# Redesigning a minibinder for a Bradyrhizobium PilZ domain

The target was a PilZ domain-containing protein from Bradyrhizobium.

Target sequence: MEFERRSVTRTMISKKALLFFDAQRGVLTCRVQDVTNSGAGIELHDLNLLPLNFELTFDNFHTIRECRVIWRQGDFVGVAFQN

Starting minibinder sequence: REKEIARRMREKIEEYLERTGSFREAYRLAEEEVAAGMSEEEKEAAEDIFIDQLEAVFRERLRREQQ

Backbone model:
Amino acid sequence: MEFERRSVTRTMISKKALLFFDAQRGVLTCRVQDVTNSGAGIELHDLNLLPLNFELTFDNFHTIRECRVIWRQGDFVGVAFQN
Amino acid sequence: REKEIARRMREKIEEYLERTGSFREAYRLAEEEVAAGMSEEEKEAAEDIFIDQLEAVFRERLRREQQ
């Protein structure tokens, strides 16, 4: 039981999403590959533009998640939700 | 038809972005106006078009600022 999860559920969604940064003066599209209660894995082709903190929505603004980058590898980014 | 929706959306995003300075608010206002009268199914089908236009506006602005 090397990383036993307490109620962590990973949902695989592969959904097009909007990512806002710089006080909403910047926006990128990305693809959210999976989501848990505490974070998400996303695919983004323009990683050079991505700051360490940003807002993410993948339900057309019904919810907005505040994100912090945890890791980056290739076109993939792991984030932790701050809200 | 889809091209007209995309053109209309882009025009409204640019208009509201100039006023608000916020991509989120510009999208909200533009979507409300362009999608007026659409059914929920029509709005859902147009969502990808709308999202593409928002990013296109940002990328054009970024390109312009790099010059």

Every structure and outcome described here came from computer prediction rather than measurement.

1. Changing the binder's serine 22 to glutamine left predicted binding about the same. From its place in a loop, Ser22 had hydrogen-bonded to target Gln24. The longer glutamine found no lasting partner, and binder Phe23 lost touch with target Phe20, so neither contact seemed essential. The starting design was kept.

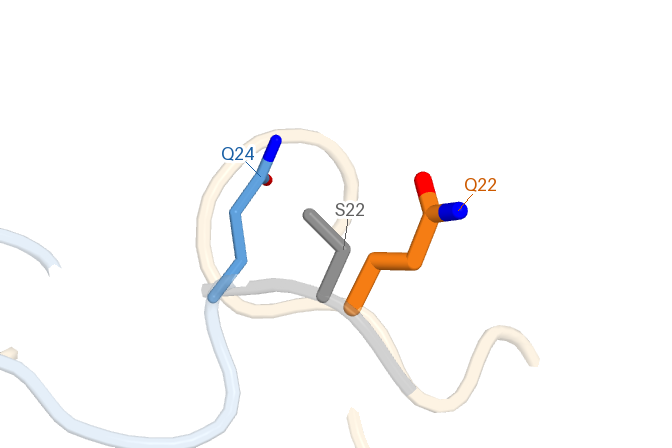
Serine 22 to glutamine beside target Gln24, with the old side chain in gray, the new one in orange and the target in blue. These views use one predicted model apiece and draw its polar contacts as dashes; the discussion ignores those that don't recur across predictions.

2. Two replacements in helix 3, leucine 54 to phenylalanine and arginine 59 to isoleucine, weakened predicted binding. Leu54 had nestled against target Leu18, Phe20 and Val27, while Arg59 had formed a salt bridge with target Asp46. The variant could not be placed reliably on the target. Crowding by the larger ring, loss of the charge pair, or both could have been responsible.

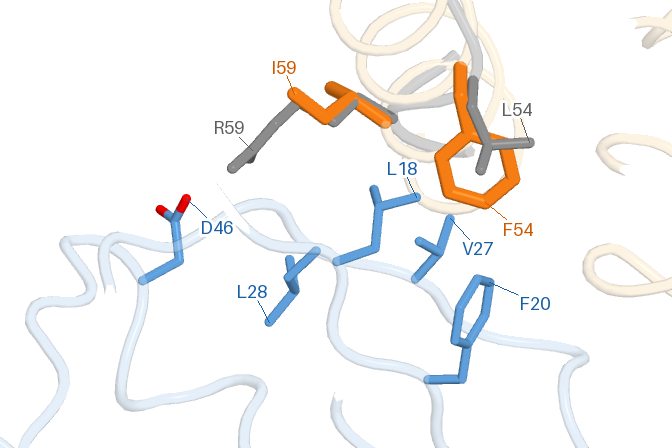
Leucine 54 to phenylalanine and arginine 59 to isoleucine, overlaid on the earlier pose near target Leu18, Phe20, Val27 and Asp46.

3. With arginine 24 changed to glutamine in helix 2, the design ranked about level. The arginine had touched target Phe20, Gln24, Phe61 and Ile64 and paired with target Glu55. Glutamine reached only Gln24, with which it formed a hydrogen bond, and Phe61. Elsewhere, binder Ser22 and Phe23 lost their hydrogen bonds to target Gln24. The salt bridge appeared dispensable.

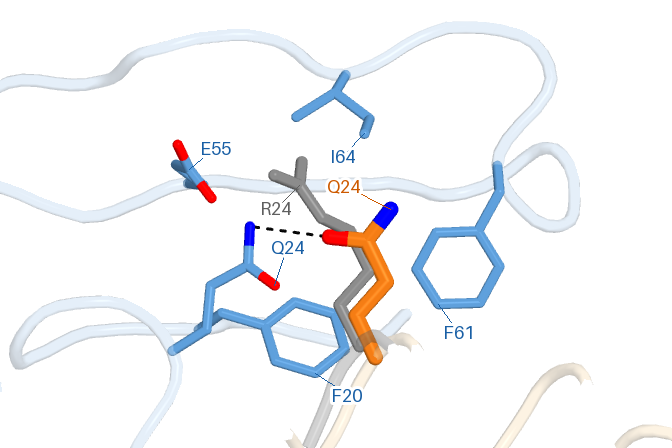
Arginine 24 to glutamine, with target Phe20, Gln24, Glu55, Phe61 and Ile64.

4. Arginine 24 to histidine made no appreciable difference to predicted binding. The ring rested against target Gln24 and Phe61, giving up the arginine's other contacts, and binder Asp48 came up against target Lys16. Again, a shorter side chain managed without the salt bridge.

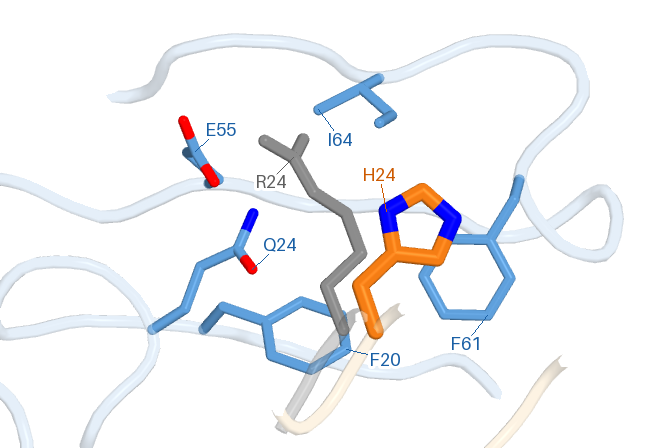
Arginine 24 to histidine among target Phe20, Gln24, Glu55, Phe61 and Ile64.

5. In helix 3, isoleucine 51 to leucine ranked on a par with the best design so far. Leucine stayed against target Lys16 and Leu18 but no longer reached Thr29, while binder Phe58 picked up target Leu28. The two side chains have the same size and differ in branching, which probably explains the even trade.

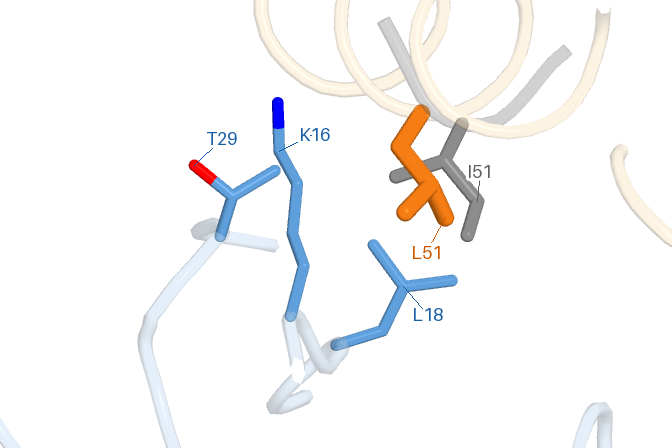
Isoleucine 51 to leucine beside target Lys16, Leu18 and Thr29.

6. Replacing phenylalanine 58 with threonine, in helix 3, gave a design expected to be a weaker binder. The ring had lain across target Phe21, Gly26 and Val27, and without it no dependable arrangement of the complex emerged. Glycine leaves its backbone open to a flat ring, and the small, polar threonine probably could not cover that surface.

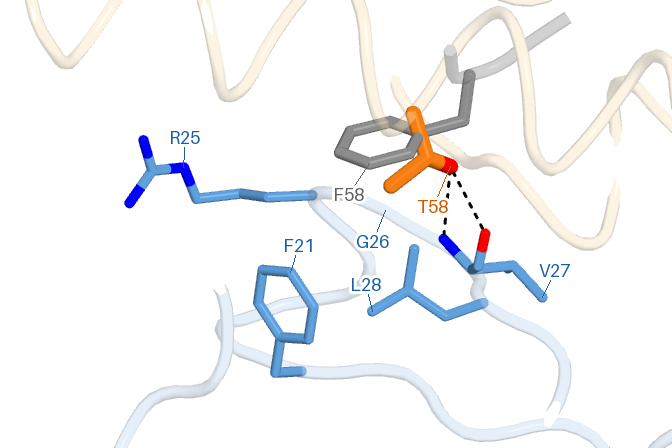
Phenylalanine 58 to threonine, with target Phe21, Arg25, Gly26, Val27 and Leu28.

7. Phenylalanine 23 to histidine, together with phenylalanine 58 to lysine, ranked worse. In helix 2, Phe23 had leaned on target Phe20, Arg25 and Val27, sharing that valine with binder Phe58. The variant's position on the target was uncertain. Making both hydrophobic rings more polar plausibly spoiled this patch, although the trial could not separate their effects.

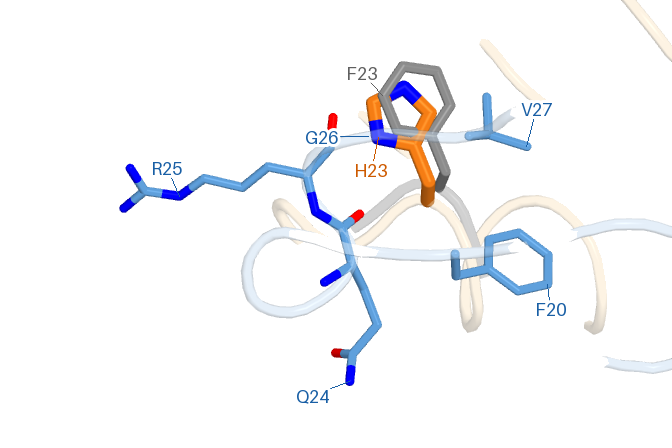
Phenylalanine 23 to histidine near target Phe20, Gln24, Arg25, Gly26 and Val27.

8. Predicted binding held steady when leucine 62 was changed to methionine. Both residues, late in helix 3, touched target Leu49, and binder Tyr27 gained a contact with target Leu18. Either hydrophobic side chain seemed adequate at this end of the interface.

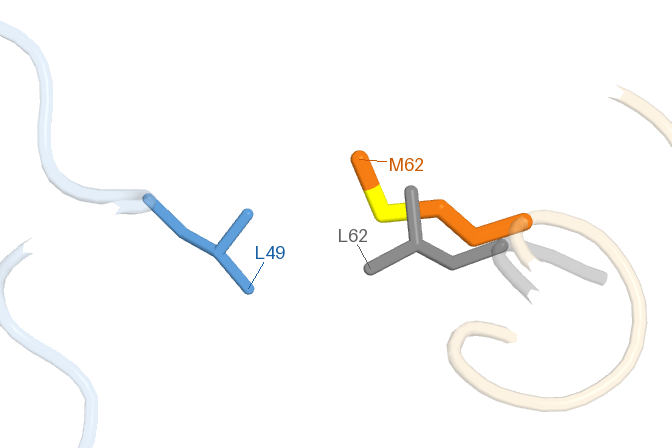
Leucine 62 to methionine next to target Leu49.

9. Combining serine 22 to asparagine with tyrosine 27 to methionine left the ranking essentially unchanged. Asn22 touched target Gln24 without the serine's hydrogen bond. In helix 2, Met27 took over the tyrosine's contact with target Phe61, suggesting that this contact did not require a second aromatic ring.

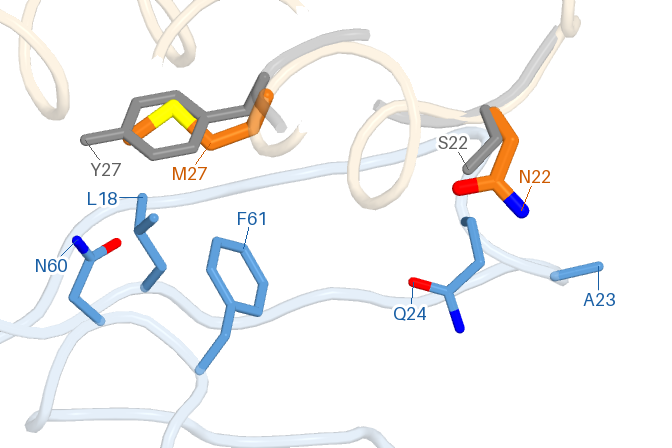
Serine 22 to asparagine and tyrosine 27 to methionine, with target Leu18, Gln24, Asn60 and Phe61.

10. Glutamate 47 to methionine and glutamate 65 to alanine, both in helix 3, made predicted binding weaker. Glu47 had rested against target Asn60, whereas Glu65 had no consistent partner on the target. The variant yielded no trustworthy binding geometry. Both replacements removed a negative charge, but the earlier contacts offered no clear explanation for the decline.

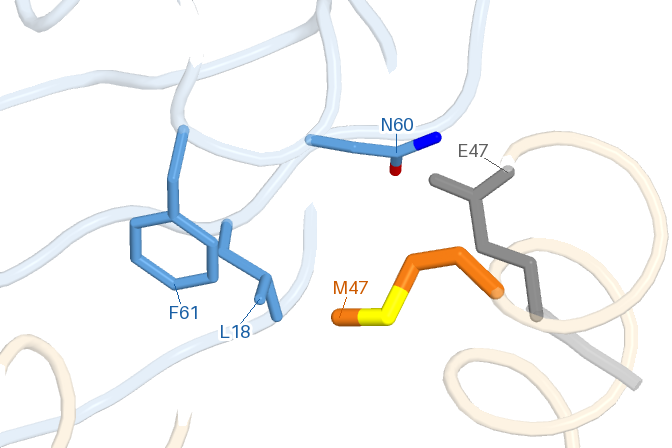
Glutamate 47 to methionine near target Leu18, Asn60 and Phe61.

11. The helix 2 pair of tyrosine 27 to phenylalanine and glutamate 31 to leucine ranked much like the best design so far. Phe27 touched target Leu18 as well as Phe61, while Leu31 could not keep the glutamate's hydrogen bond to target Asn60. Binder Glu47 bonded to that asparagine instead and paired with target Lys15, though binder Leu62 slipped off target Leu49. Gains and losses may have cancelled.

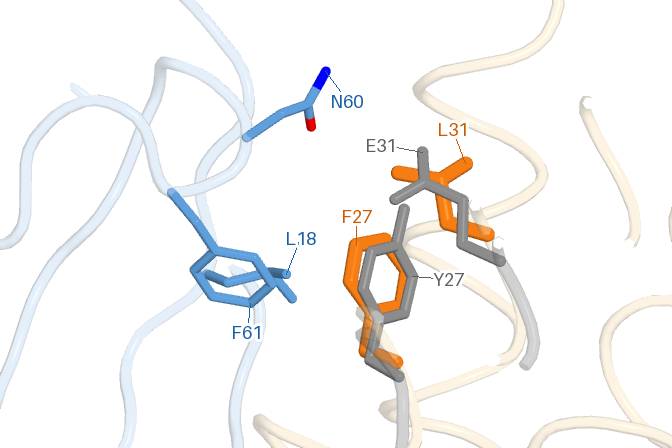
Tyrosine 27 to phenylalanine and glutamate 31 to leucine, with target Leu18, Asn60 and Phe61.

12. Phenylalanine 58 to tyrosine was expected to bind about as well as before. The ring kept its place on target Phe21, Gly26 and Val27 and also reached Arg25, while binder Arg24 lost its salt bridge. Set beside the threonine result, this suggested that the ring mattered at position 58 and that an added hydroxyl was simply tolerated.

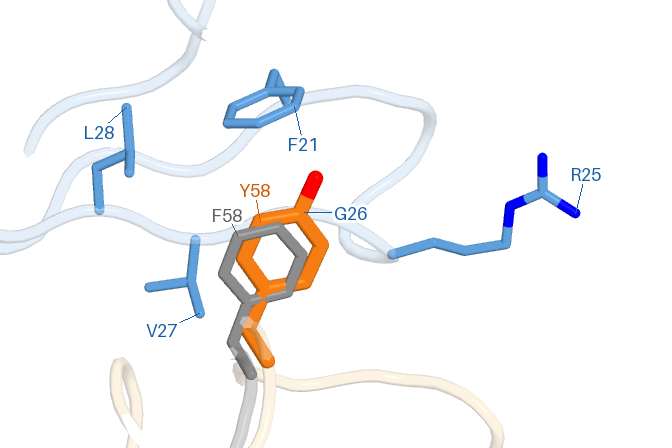
Phenylalanine 58 to tyrosine beside target Phe21, Arg25, Gly26, Val27 and Leu28.

13. Changing tyrosine 27 to leucine had little effect on predicted binding. Leucine maintained the contact with target Phe61, as methionine and phenylalanine had. Binder Ser22 and Phe23 lost their hydrogen bonds to target Gln24, and Phe23 also parted from target Phe20, with no evident net cost. Position 27 seemed to accept several hydrophobic shapes.

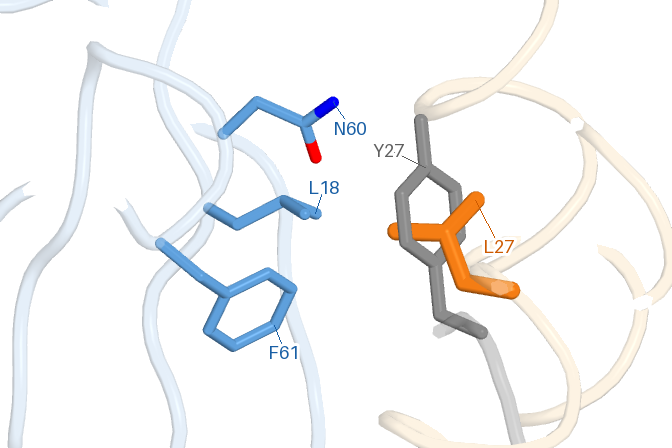
Tyrosine 27 to leucine near target Leu18, Asn60 and Phe61.

14. Leucine 54 to arginine ranked far worse. The leucine had sat against target Leu18, Phe20 and Val27, an entirely hydrophobic group, and the variant had no reliable placement. Burying arginine there would strip water from its charge without providing an acidic partner, a likely reason for so large a drop.

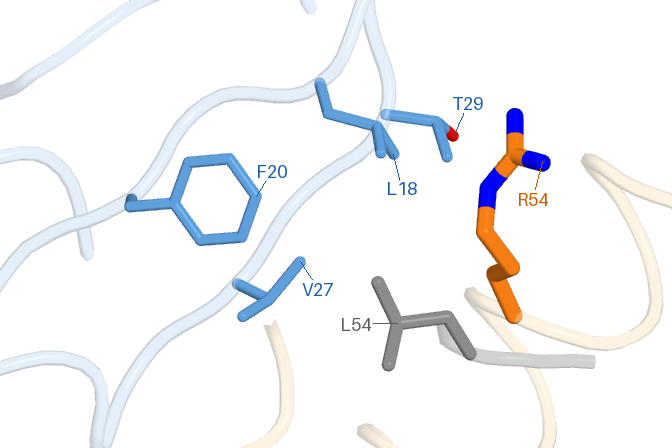
Leucine 54 to arginine, with target Leu18, Phe20, Val27 and Thr29.

15. Arginine 24 to methionine strengthened predicted binding, and this variant replaced the starting sequence as the best design so far. Methionine retained the contacts with target Phe20, Gln24, Phe61 and Ile64. The salt bridge disappeared, as did the hydrogen bond from binder Glu31 to target Asn60. Glutamine and histidine had also dropped the salt bridge without any gain, so the benefit probably came from filling this largely hydrophobic site with a nonpolar chain.

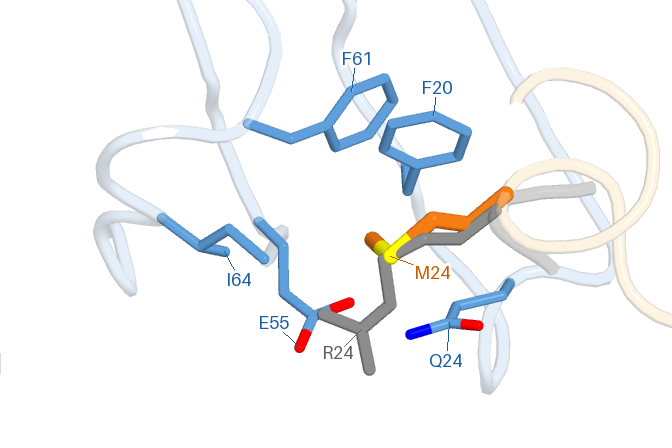
Arginine 24 to methionine among target Phe20, Gln24, Glu55, Phe61 and Ile64.

16. Added to the Met24 design, phenylalanine 23 to tyrosine ranked better and was carried forward. Tyrosine kept the ring's contacts with target Phe20, Arg25 and Val27, preserved the backbone hydrogen bond to target Gln24, and extended to Gly26. Binder Glu31 regained its bond to target Asn60, while binder Glu55 lost one to the backbone of target Thr29. Wider coverage of the target strand may have supplied the advantage.

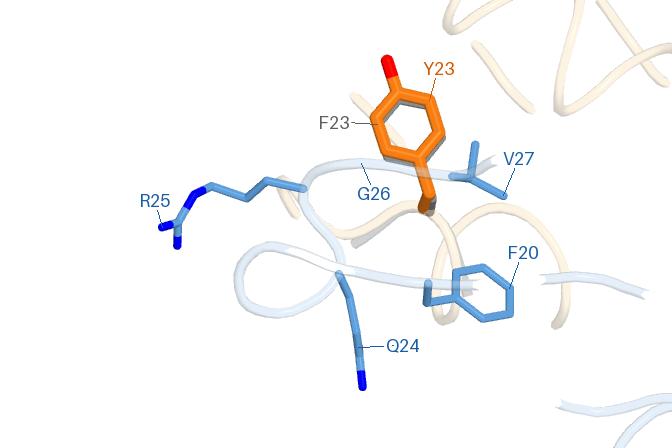
Phenylalanine 23 to tyrosine beside target Phe20, Gln24, Arg25, Gly26 and Val27.

17. Methionine 24 to isoleucine and isoleucine 51 to methionine produced a design expected to be a far stronger binder, and both were kept. Ile24 held on to target Phe20, Gln24 and Phe61 but not Ile64. Met51 stayed on target Lys16 and Leu18 and exchanged Thr29 for Ala17, while binder Glu55 recovered its hydrogen bond to the Thr29 backbone. Binder Ser22 and Tyr23 lost their bonds to target Gln24, and Tyr23 left target Phe20. The flexible methionine and compact isoleucine may have let the helices settle more snugly, but neither replacement was tested alone.

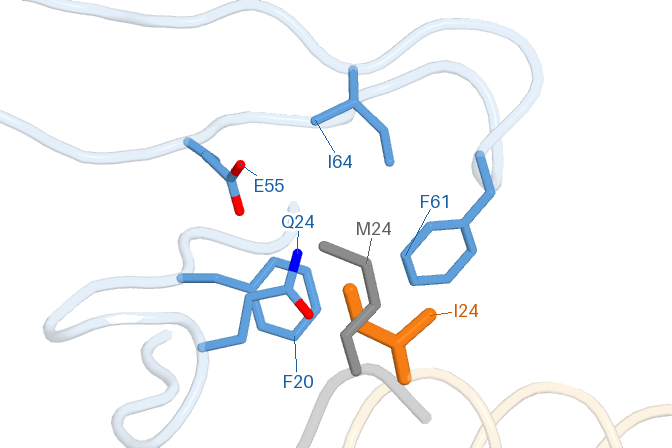
Methionine 24 to isoleucine, with target Phe20, Gln24, Glu55, Phe61 and Ile64.

18. With methionine 51 changed to tryptophan, predicted binding was far weaker. Tryptophan kept the contacts with target Lys16, Ala17 and Leu18 and added the target's Phe58 and Asn60. Other contacts appeared too, including a salt bridge from binder Asp48 to target Lys16. However, binder Tyr27 separated from target Leu18, binder Leu54 from target Phe20, and binder Glu31 from its hydrogen bond with target Asn60. The bulky ring apparently made room for itself at the expense of its neighbours' fit.

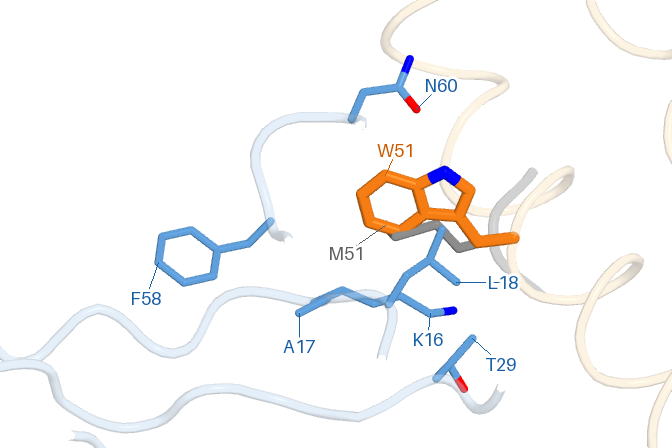
Methionine 51 to tryptophan near target Lys16, Ala17, Leu18, Phe58 and Asn60.

The best design overall came from trial 17 and ranked far better than the start, with a confidently predicted interface. Its net replacements were phenylalanine 23 to tyrosine, arginine 24 to isoleucine and isoleucine 51 to methionine.

Final sequence: REKEIARRMREKIEEYLERTGSYIEAYRLAEEEVAAGMSEEEKEAAEDIFMDQLEAVFRERLRREQQ

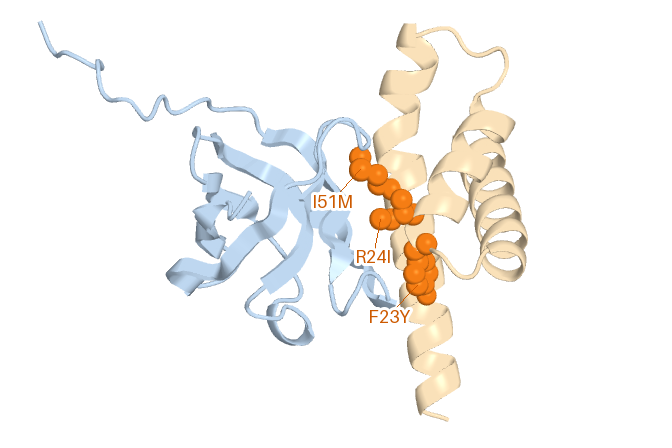
The whole final complex, with the target in pale blue, the binder in pale orange and the side chains that differ from the start as orange spheres.

The predictions favored a binder that laid hydrophobic side chains from two helices over target Leu18, Phe20, Val27 and Phe61. On binder helix 2, that meant an aromatic ring at 23, preferably tyrosine, and a nonpolar residue at 24, either methionine or, alongside Met51, isoleucine. On helix 3, it meant a medium-sized hydrophobic chain at 51, leucine at 54, and phenylalanine or tyrosine at 58. Binder positions 22, 27 and 62 were more forgiving.

Polar contacts surrounded this core in the final model: binder Asp48, Asp52 and Arg59 paired with target Arg31, Lys16 and Asp46, respectively, and binder Glu31 and Glu55 hydrogen-bonded to target Asn60 and Thr29. Their individual worth was not isolated.

The clearest things to avoid in the binder, according to the predictions, were arginine at 54, the bulk of tryptophan at 51, and a small polar residue such as threonine at 58. The paired replacements at 54 and 59, 23 and 58, and 47 and 65 were also disfavored. Overall, this target seemed to reward nonpolar side chains sized to fit together more than side chains that simply reached further across it.